# Side-chain replacements in a minibinder against YbeY

A binder for this site on the bacterial endoribonuclease YbeY had to cover a chemically mixed surface made of a helix, several strands and a long loop. Leucines, prolines and aromatic rings lay among charged and hydroxyl-bearing side chains, so burying the nonpolar groups risked stripping water from their polar neighbours.

All structures and outcomes here were computed, and none was measured experimentally.

Target sequence: MEKNKIHINCQIKNFDKTLVEMMKIAVKTTLARFNEKEHYSLSILICDDDKIKTLNATYRGISSPTDVLSFPTYERLPGTDELYLGDIAISFPTTIRQARENQHPVSQELSLLCIHGVLHLLGYDHETQEEESKMWALQNEILTALGMSTHVSGGLRA

Starting binder, 75 residues: MIKELEVEKDENGKKYLFVKFEDKNGKIFYYIVYEKDNEFMVEVYNGKGKLLLSGNDFPPLKVLLKKRYEYEILQ

Each round made replacements in the binder and compared the result with the baseline, the best design up to that point.

## Round 1: Lys67→Phe

Lys67, in the binder's helix, rested against target Leu77. With phenylalanine there, the design performed about the same in silico and was not kept. The ring reached target Pro78 and Thr80 as well as Leu77, but the wider contact brought no evident benefit.

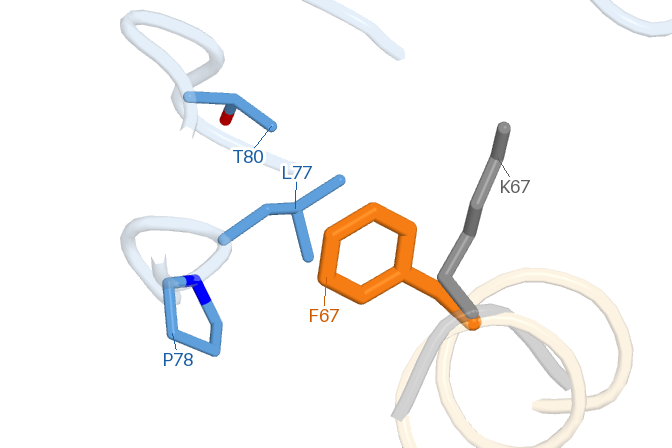
Lys67→Phe beside target Leu77, Pro78 and Thr80, with the old side chain gray, the new one orange and target residues blue. Here and below, any dashes link polar atoms that lie close in one sampled model; the text counts only contacts that most of the models share.

## Round 2: Met1→Ser, Ile2→Arg, Lys27→Ile

In the first strand, Met1 grazed target Thr73 and Glu75, while Ile2 packed against Glu75 and made a backbone hydrogen bond to it. Lys27, in the third strand, brushed target Tyr59. The variant was predicted to bind more weakly. None of the new residues held a steady contact, and binder Phe21 lost target Thr73. Losing the Glu75 attachment was a plausible cause, though the replacements were not separated.

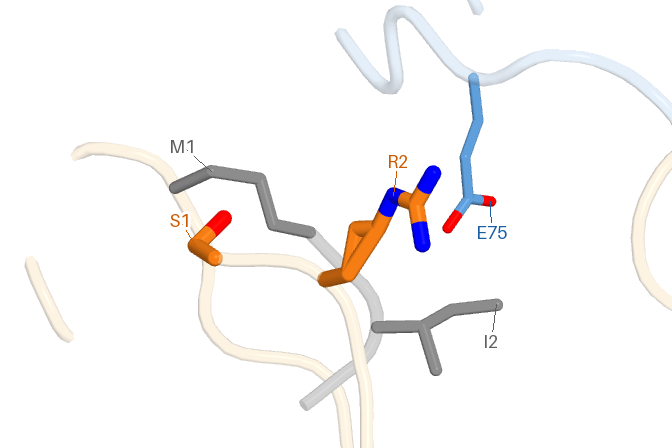
Met1→Ser and Ile2→Arg near target Glu75, with the old binder laid onto the new pose.

## Round 3: Phe58→Tyr, Val63→Ala

Loop residue Phe58 only skimmed target Lys51, and helical Val63 packed against target His7 and Tyr84. This pair underperformed in silico. Tyr58 met target Asn9 and Leu45, while Ala63 retained only Tyr84. Alanine may have been too short to fill its space, but a cost from the added hydroxyl could not be excluded.

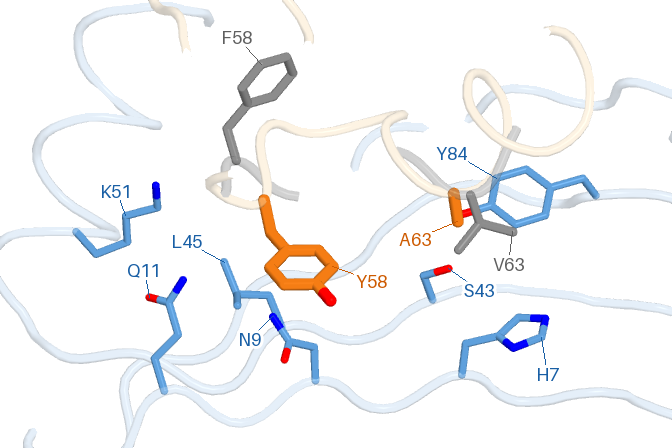
Phe58→Tyr and Val63→Ala among target His7, Asn9, Leu45, Lys51 and Tyr84.

## Round 4: Met1→Asn, Lys27→Met, Tyr31→Val

All three strand residues had marginal contacts, Met1 with target Thr73 and Glu75, and Lys27 and Tyr31 with target Tyr59. The design was predicted to bind far more weakly, and no reliable pose emerged. Such light contacts did not explain so large a loss; removing the Tyr31 ring might have disturbed the binder's own fold.

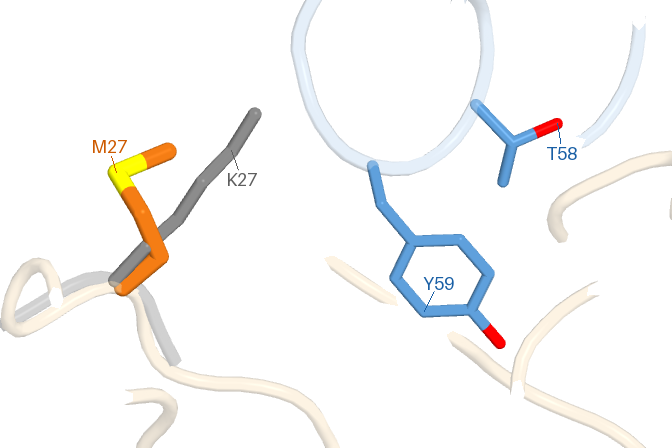
Lys27→Met near target Thr58 and Tyr59, with the variant laid onto the earlier pose.

## Round 5: Leu64→His, Arg68→Tyr, Tyr71→Phe

These helix positions faced the target's long loop. Leu64 touched target Thr73, Glu75 and Tyr84, Arg68 touched Pro78, and Tyr71 touched Pro78 and Gly79. The variant underperformed in silico, and its placement was uncertain. Rigid rings at 64 and 68 may have fitted the loop less well, but no single replacement could be blamed.

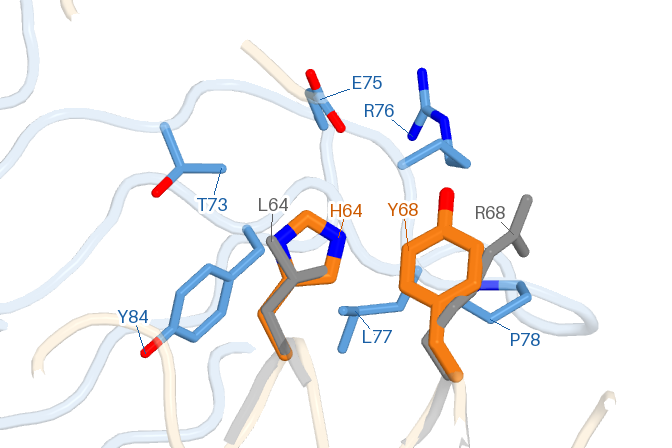
Leu64→His and Arg68→Tyr beside target Thr73, Glu75, Pro78 and Tyr84.

## Round 6: Pro60→Asn

Pro60, in the loop before the binder's helix, sat against target Leu55, Tyr59 and Phe71. This one replacement was predicted to weaken binding greatly and left no trustworthy pose. A polar amide was probably a poor match for that hydrophobic patch, where it would shed water with little compensation.

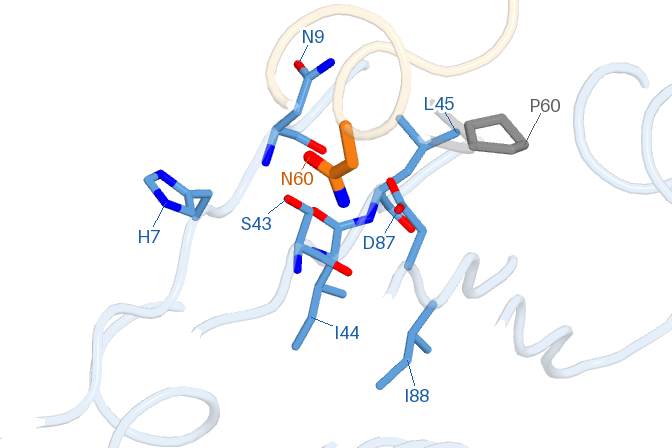
Pro60→Asn laid onto the earlier pose, near target His7, Asn9, Ser43, Leu45 and Asp87.

## Round 7: Ile2→Arg

Ile2, which held target Glu75 through packing and a backbone hydrogen bond, was now replaced alone. The design underperformed by a wide margin in silico and could not be placed with confidence. Although arginine offered an opposite charge, β-branched isoleucine probably supported the strand's geometry better. Why the same replacement cost less in round 2 was unclear.

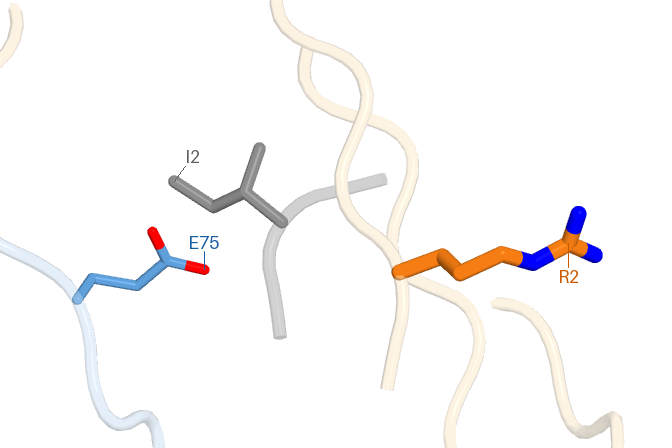
Ile2→Arg near target Glu75, with the variant laid onto the earlier pose.

## Round 8: Arg68→Ala

Helical Arg68 lay against target Pro78. Shortening it to alanine gave much weaker predicted binding and no dependable pose. Arginine's long chain and flat guanidinium group can cover a proline ring in a way a methyl group cannot, which may account for the loss.

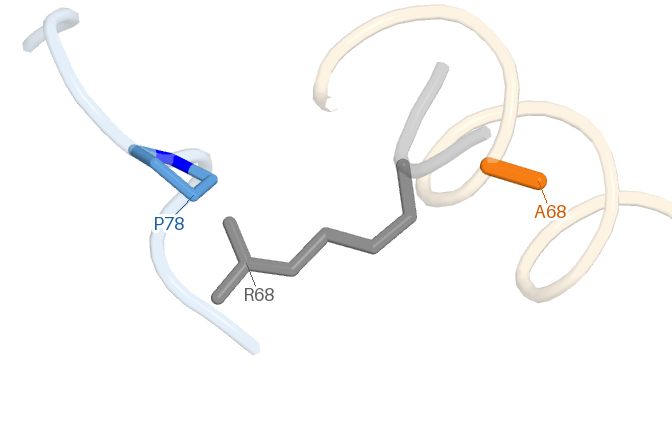
Arg68→Ala beside target Pro78.

## Round 9: Met1→Glu, Pro60→Tyr, Leu64→Tyr

Met1 lay at the fringe of the interface, Pro60 on the target's Leu55, Tyr59 and Phe71, and Leu64 on its Thr73, Glu75 and Tyr84. The combination heavily underperformed in silico, with the pose unresolved. Tyrosine may have crowded the space around position 60, although the other replacements could have contributed.

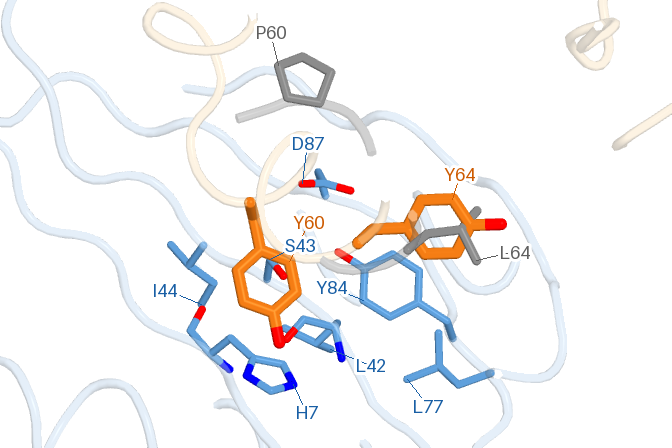
Pro60→Tyr and Leu64→Tyr laid onto the earlier pose, near target His7, Ser43, Leu77, Tyr84 and Asp87.

## Round 10: Asp57→Asn, Phe58→Asp

Loop residue Asp57 formed a salt bridge and a backbone hydrogen bond with target Lys51, which Phe58 touched only lightly. Predicted binding was essentially unchanged, and the baseline stood. Asn57 kept the backbone bond without the salt bridge, and Asp58 hydrogen-bonded to target Asn9. Either the salt bridge was worth little or the new bond offset its loss.

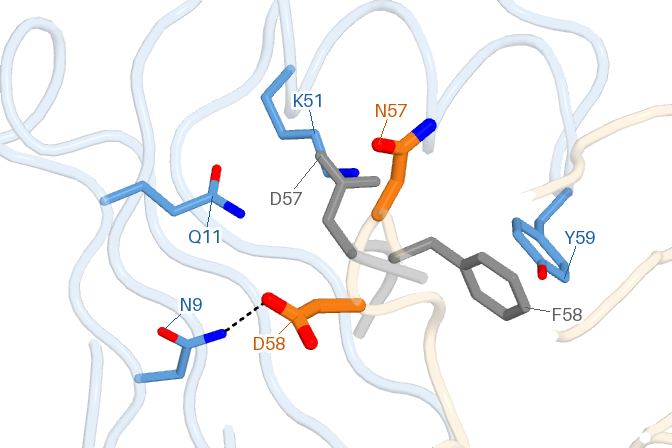
Asp57→Asn and Phe58→Asp near target Asn9, Gln11 and Lys51.

## Round 11: Leu64→Ile

Leu64 reached from the helix to target Thr73, Glu75 and Tyr84. Its isomer was predicted to bind more weakly. Ile64 kept Tyr84 and found target Leu77, but lost both Thr73 and Glu75. With size unchanged, shape was the likely cause: branching next to the backbone alters reach and suits a helix less well.

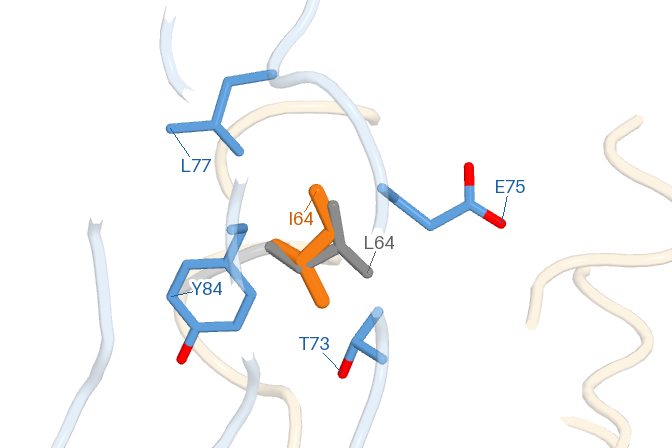
Leu64→Ile among target Thr73, Glu75, Leu77 and Tyr84.

## Round 12: Pro60→Met, Leu61→Asp, Leu64→Ile

Pro60 covered the target's hydrophobic patch, and Leu64 its Thr73, Glu75 and Tyr84. Between them, Leu61 packed against target Thr73 and made a backbone hydrogen bond to target Asp87. In silico, the variant underperformed the baseline. Met60 touched only Tyr59 and Asp87, and Ile64 only Tyr84. Asp61 kept the backbone bond but brought a negative charge close to Asp87. Repulsion probably hurt, though Ile64 had already been unfavorable alone.

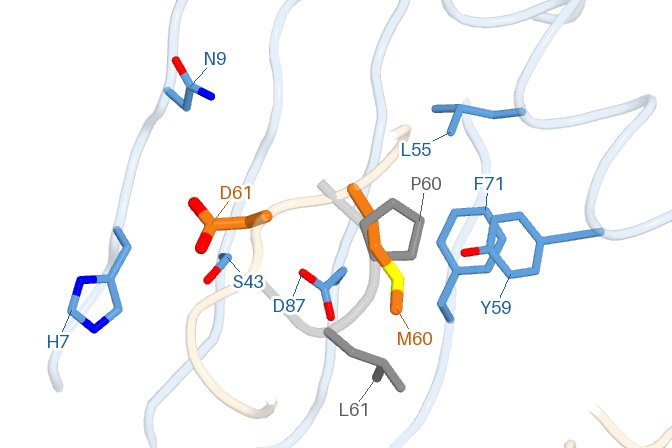
Pro60→Met and Leu61→Asp near target Leu55, Tyr59, Phe71 and Asp87.

## Round 13: Phe21→His, Tyr31→Leu, Pro59→His

In the binder's sheet, Phe21 contacted target Thr73 and Tyr31 grazed target Tyr59, while loop residue Pro59 leaned on target Leu55. Weaker binding was predicted, with no convincing pose. Two nonpolar contacts had been handed to the more polar histidine, a possible cost that could not be separated from the change at 31.

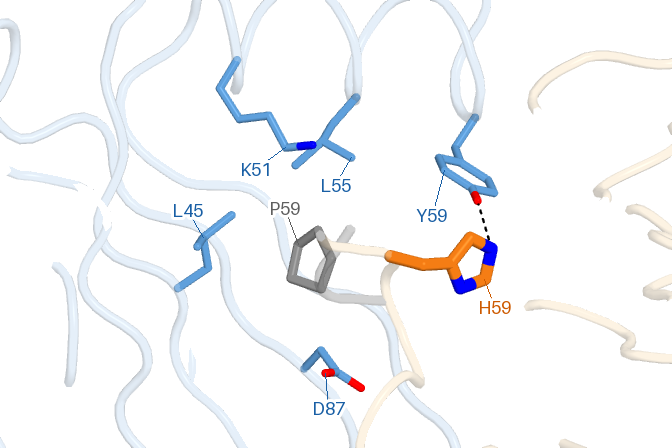
Pro59→His near target Leu45, Lys51, Leu55, Tyr59 and Asp87.

## Round 14: Leu61→Phe, Leu64→Trp

Both leucines touched target Thr73, with Leu61 also bonded through its backbone to target Asp87 and Leu64 packed against target Glu75 and Tyr84. The aromatic pair matched the baseline in silico and was not adopted. Phe61 preserved both contacts. Trp64 exchanged Thr73 for target Leu77 and hydrogen-bonded to the backbone of target Arg76. The region apparently had room for these rings without rewarding them.

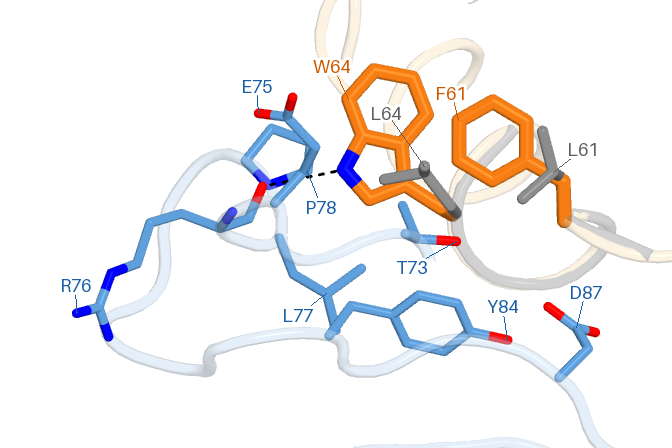
Leu61→Phe and Leu64→Trp beside target Thr73, Glu75, Arg76, Leu77, Tyr84 and Asp87.

## Round 15: Leu53→Gln

Leu53, in the fifth strand, packed against Thr58 on the target's helix. The glutamine variant was predicted to bind more tightly and became the baseline. Gln53 hydrogen-bonded to target Tyr59, and binder Phe58 gained contact with target Leu55. The amide probably suited this hydroxyl-bearing surface, though the shift in nearby packing may also have helped.

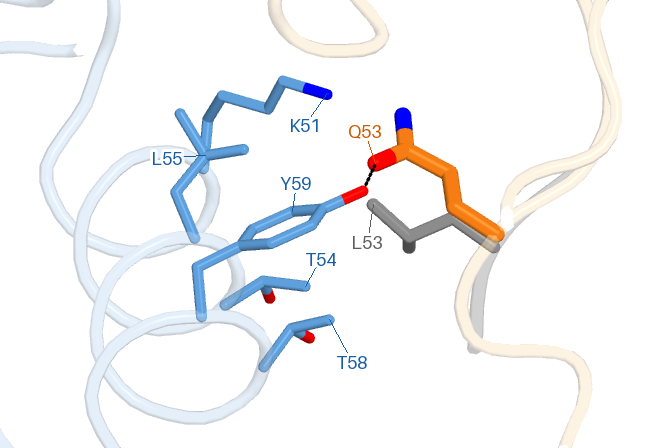
Leu53→Gln beside target Leu55, Thr58 and Tyr59.

## Round 16: Pro60→Val, Lys62→Arg, Val63→Leu

In the new baseline, Pro60 touched target Tyr59 and Phe71, helical Lys62 skimmed target Asp87, and Val63 touched only target Tyr84. The variant outperformed it in silico, and all three replacements were carried forward.

Val60 kept both aromatic partners, Arg62 stayed marginal, and Leu63 reached target His7 as well as Tyr84. Binder Pro59 settled against target Leu45, Lys51 and Leu55. Meanwhile Gln53 lost its hydrogen bond, Asp57 its backbone bond, and Phe58 its contact with Leu45. Better filling at 63 would agree with round 3, but was not isolated.

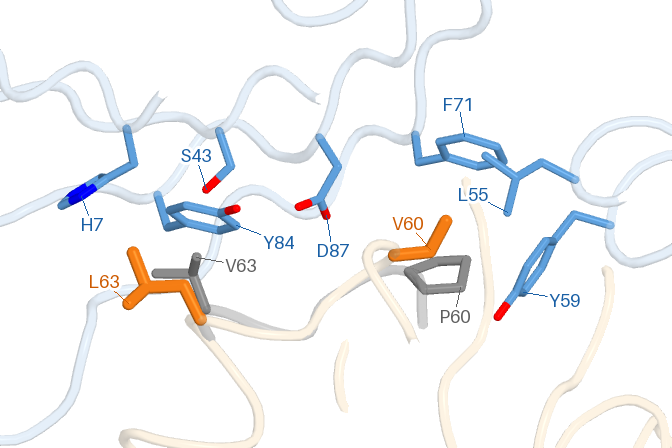
Pro60→Val and Val63→Leu among target His7, Tyr59, Phe71 and Tyr84.

## Round 17: Ile32→Lys, Val60→Pro

Ile32, in the third strand, had no lasting target contact, and Val60 lay on target Tyr59 and Phe71. Tighter binding was predicted, making this the baseline. Lys32 stayed off the target, and Pro60 touched the same two rings. The Gln53, Asp57 and Phe58 contacts lost in round 16 returned, while those gained by Pro59 disappeared. Proline may have restored the loop's shape, but Lys32 could also have acted indirectly.

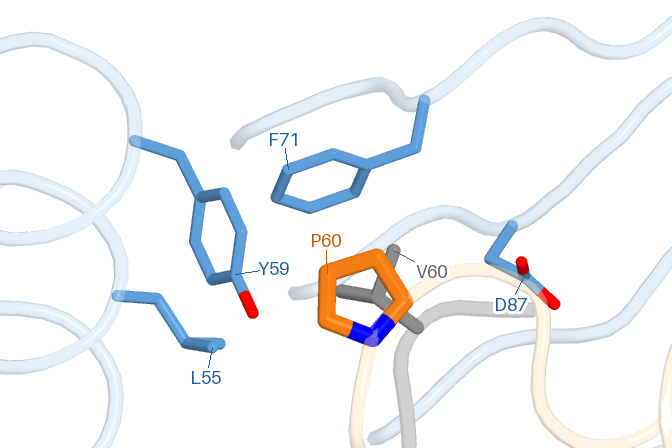
Val60→Pro near target Leu55, Tyr59, Phe71 and Asp87.

## Round 18: Glu8→Lys, Gly47→Glu, Gln53→Leu, Lys66→Met

Glu8 in the first strand, Gly47 in a loop and Lys66 in the helix made no steady target contacts, whereas Gln53 hydrogen-bonded to target Tyr59. This design outperformed the baseline in silico and was kept. Leu53 packed against target Thr58 and Tyr59, and the other three remained off the interface. Binder Pro60 regained target Leu55, while Phe58 gained target Asn9 and left Leu55 and Asp87. Since glutamine had beaten leucine in round 15, the gain might have depended on the altered surroundings or on the noncontacting replacements.

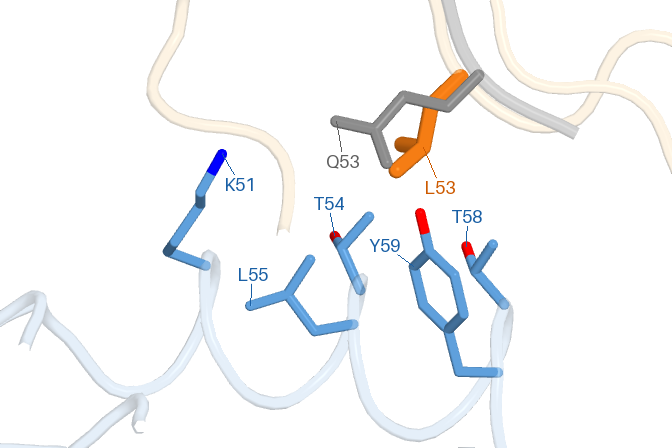
Gln53→Leu beside target Leu55, Thr58 and Tyr59.

## The resulting design

The round 18 design was the best overall. It was predicted to bind far more tightly than the start, with a confidently modelled interface.

Final binder: MIKELEVKKDENGKKYLFVKFEDKNGKIFYYKVYEKDNEFMVEVYNEKGKLLLSGNDFPPLRLLLMKRYEYEILQ

It carried Glu8→Lys, Ile32→Lys, Gly47→Glu, Lys62→Arg, Val63→Leu and Lys66→Met, with positions 53 and 60 back at their original residues. Of these replacements, only Leu63 packed steadily against the target, so contacts alone did not explain the whole gain.

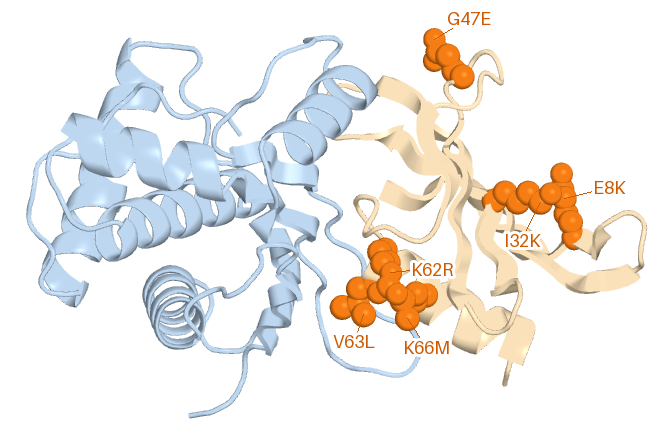
The final complex, with the target pale blue, the binder pale orange and side chains that differ from the start as orange spheres.

## What this target wanted from a binder

The predictions favored a compact, nonpolar residue at binder position 60, on target Leu55, Tyr59 and Phe71. Proline served well, and valine was tolerated in combination. Nearby, they favored an uncharged residue at 61, with its backbone bonded to target Asp87, and leucines at 63 and 64 against target Tyr84.

Along the target's long loop, the favored design kept binder Ile2 on Glu75, Phe21 on Thr73 and the long Arg68 on Pro78. Against the target's helix, binder Phe29 and Leu52 supplied nonpolar packing, position 53 accepted leucine or glutamine depending on context, and the backbone bond from 57 to Lys51 could persist without the salt bridge.

The clearest things to avoid were asparagine at 60, arginine at 2, alanine at 68 and isoleucine at 64, each predicted to weaken binding on its own. An acid at 61 and alanine at 63 were suspect on weaker evidence, and larger aromatic rings at 61, 64 and 67 offered no predicted advantage.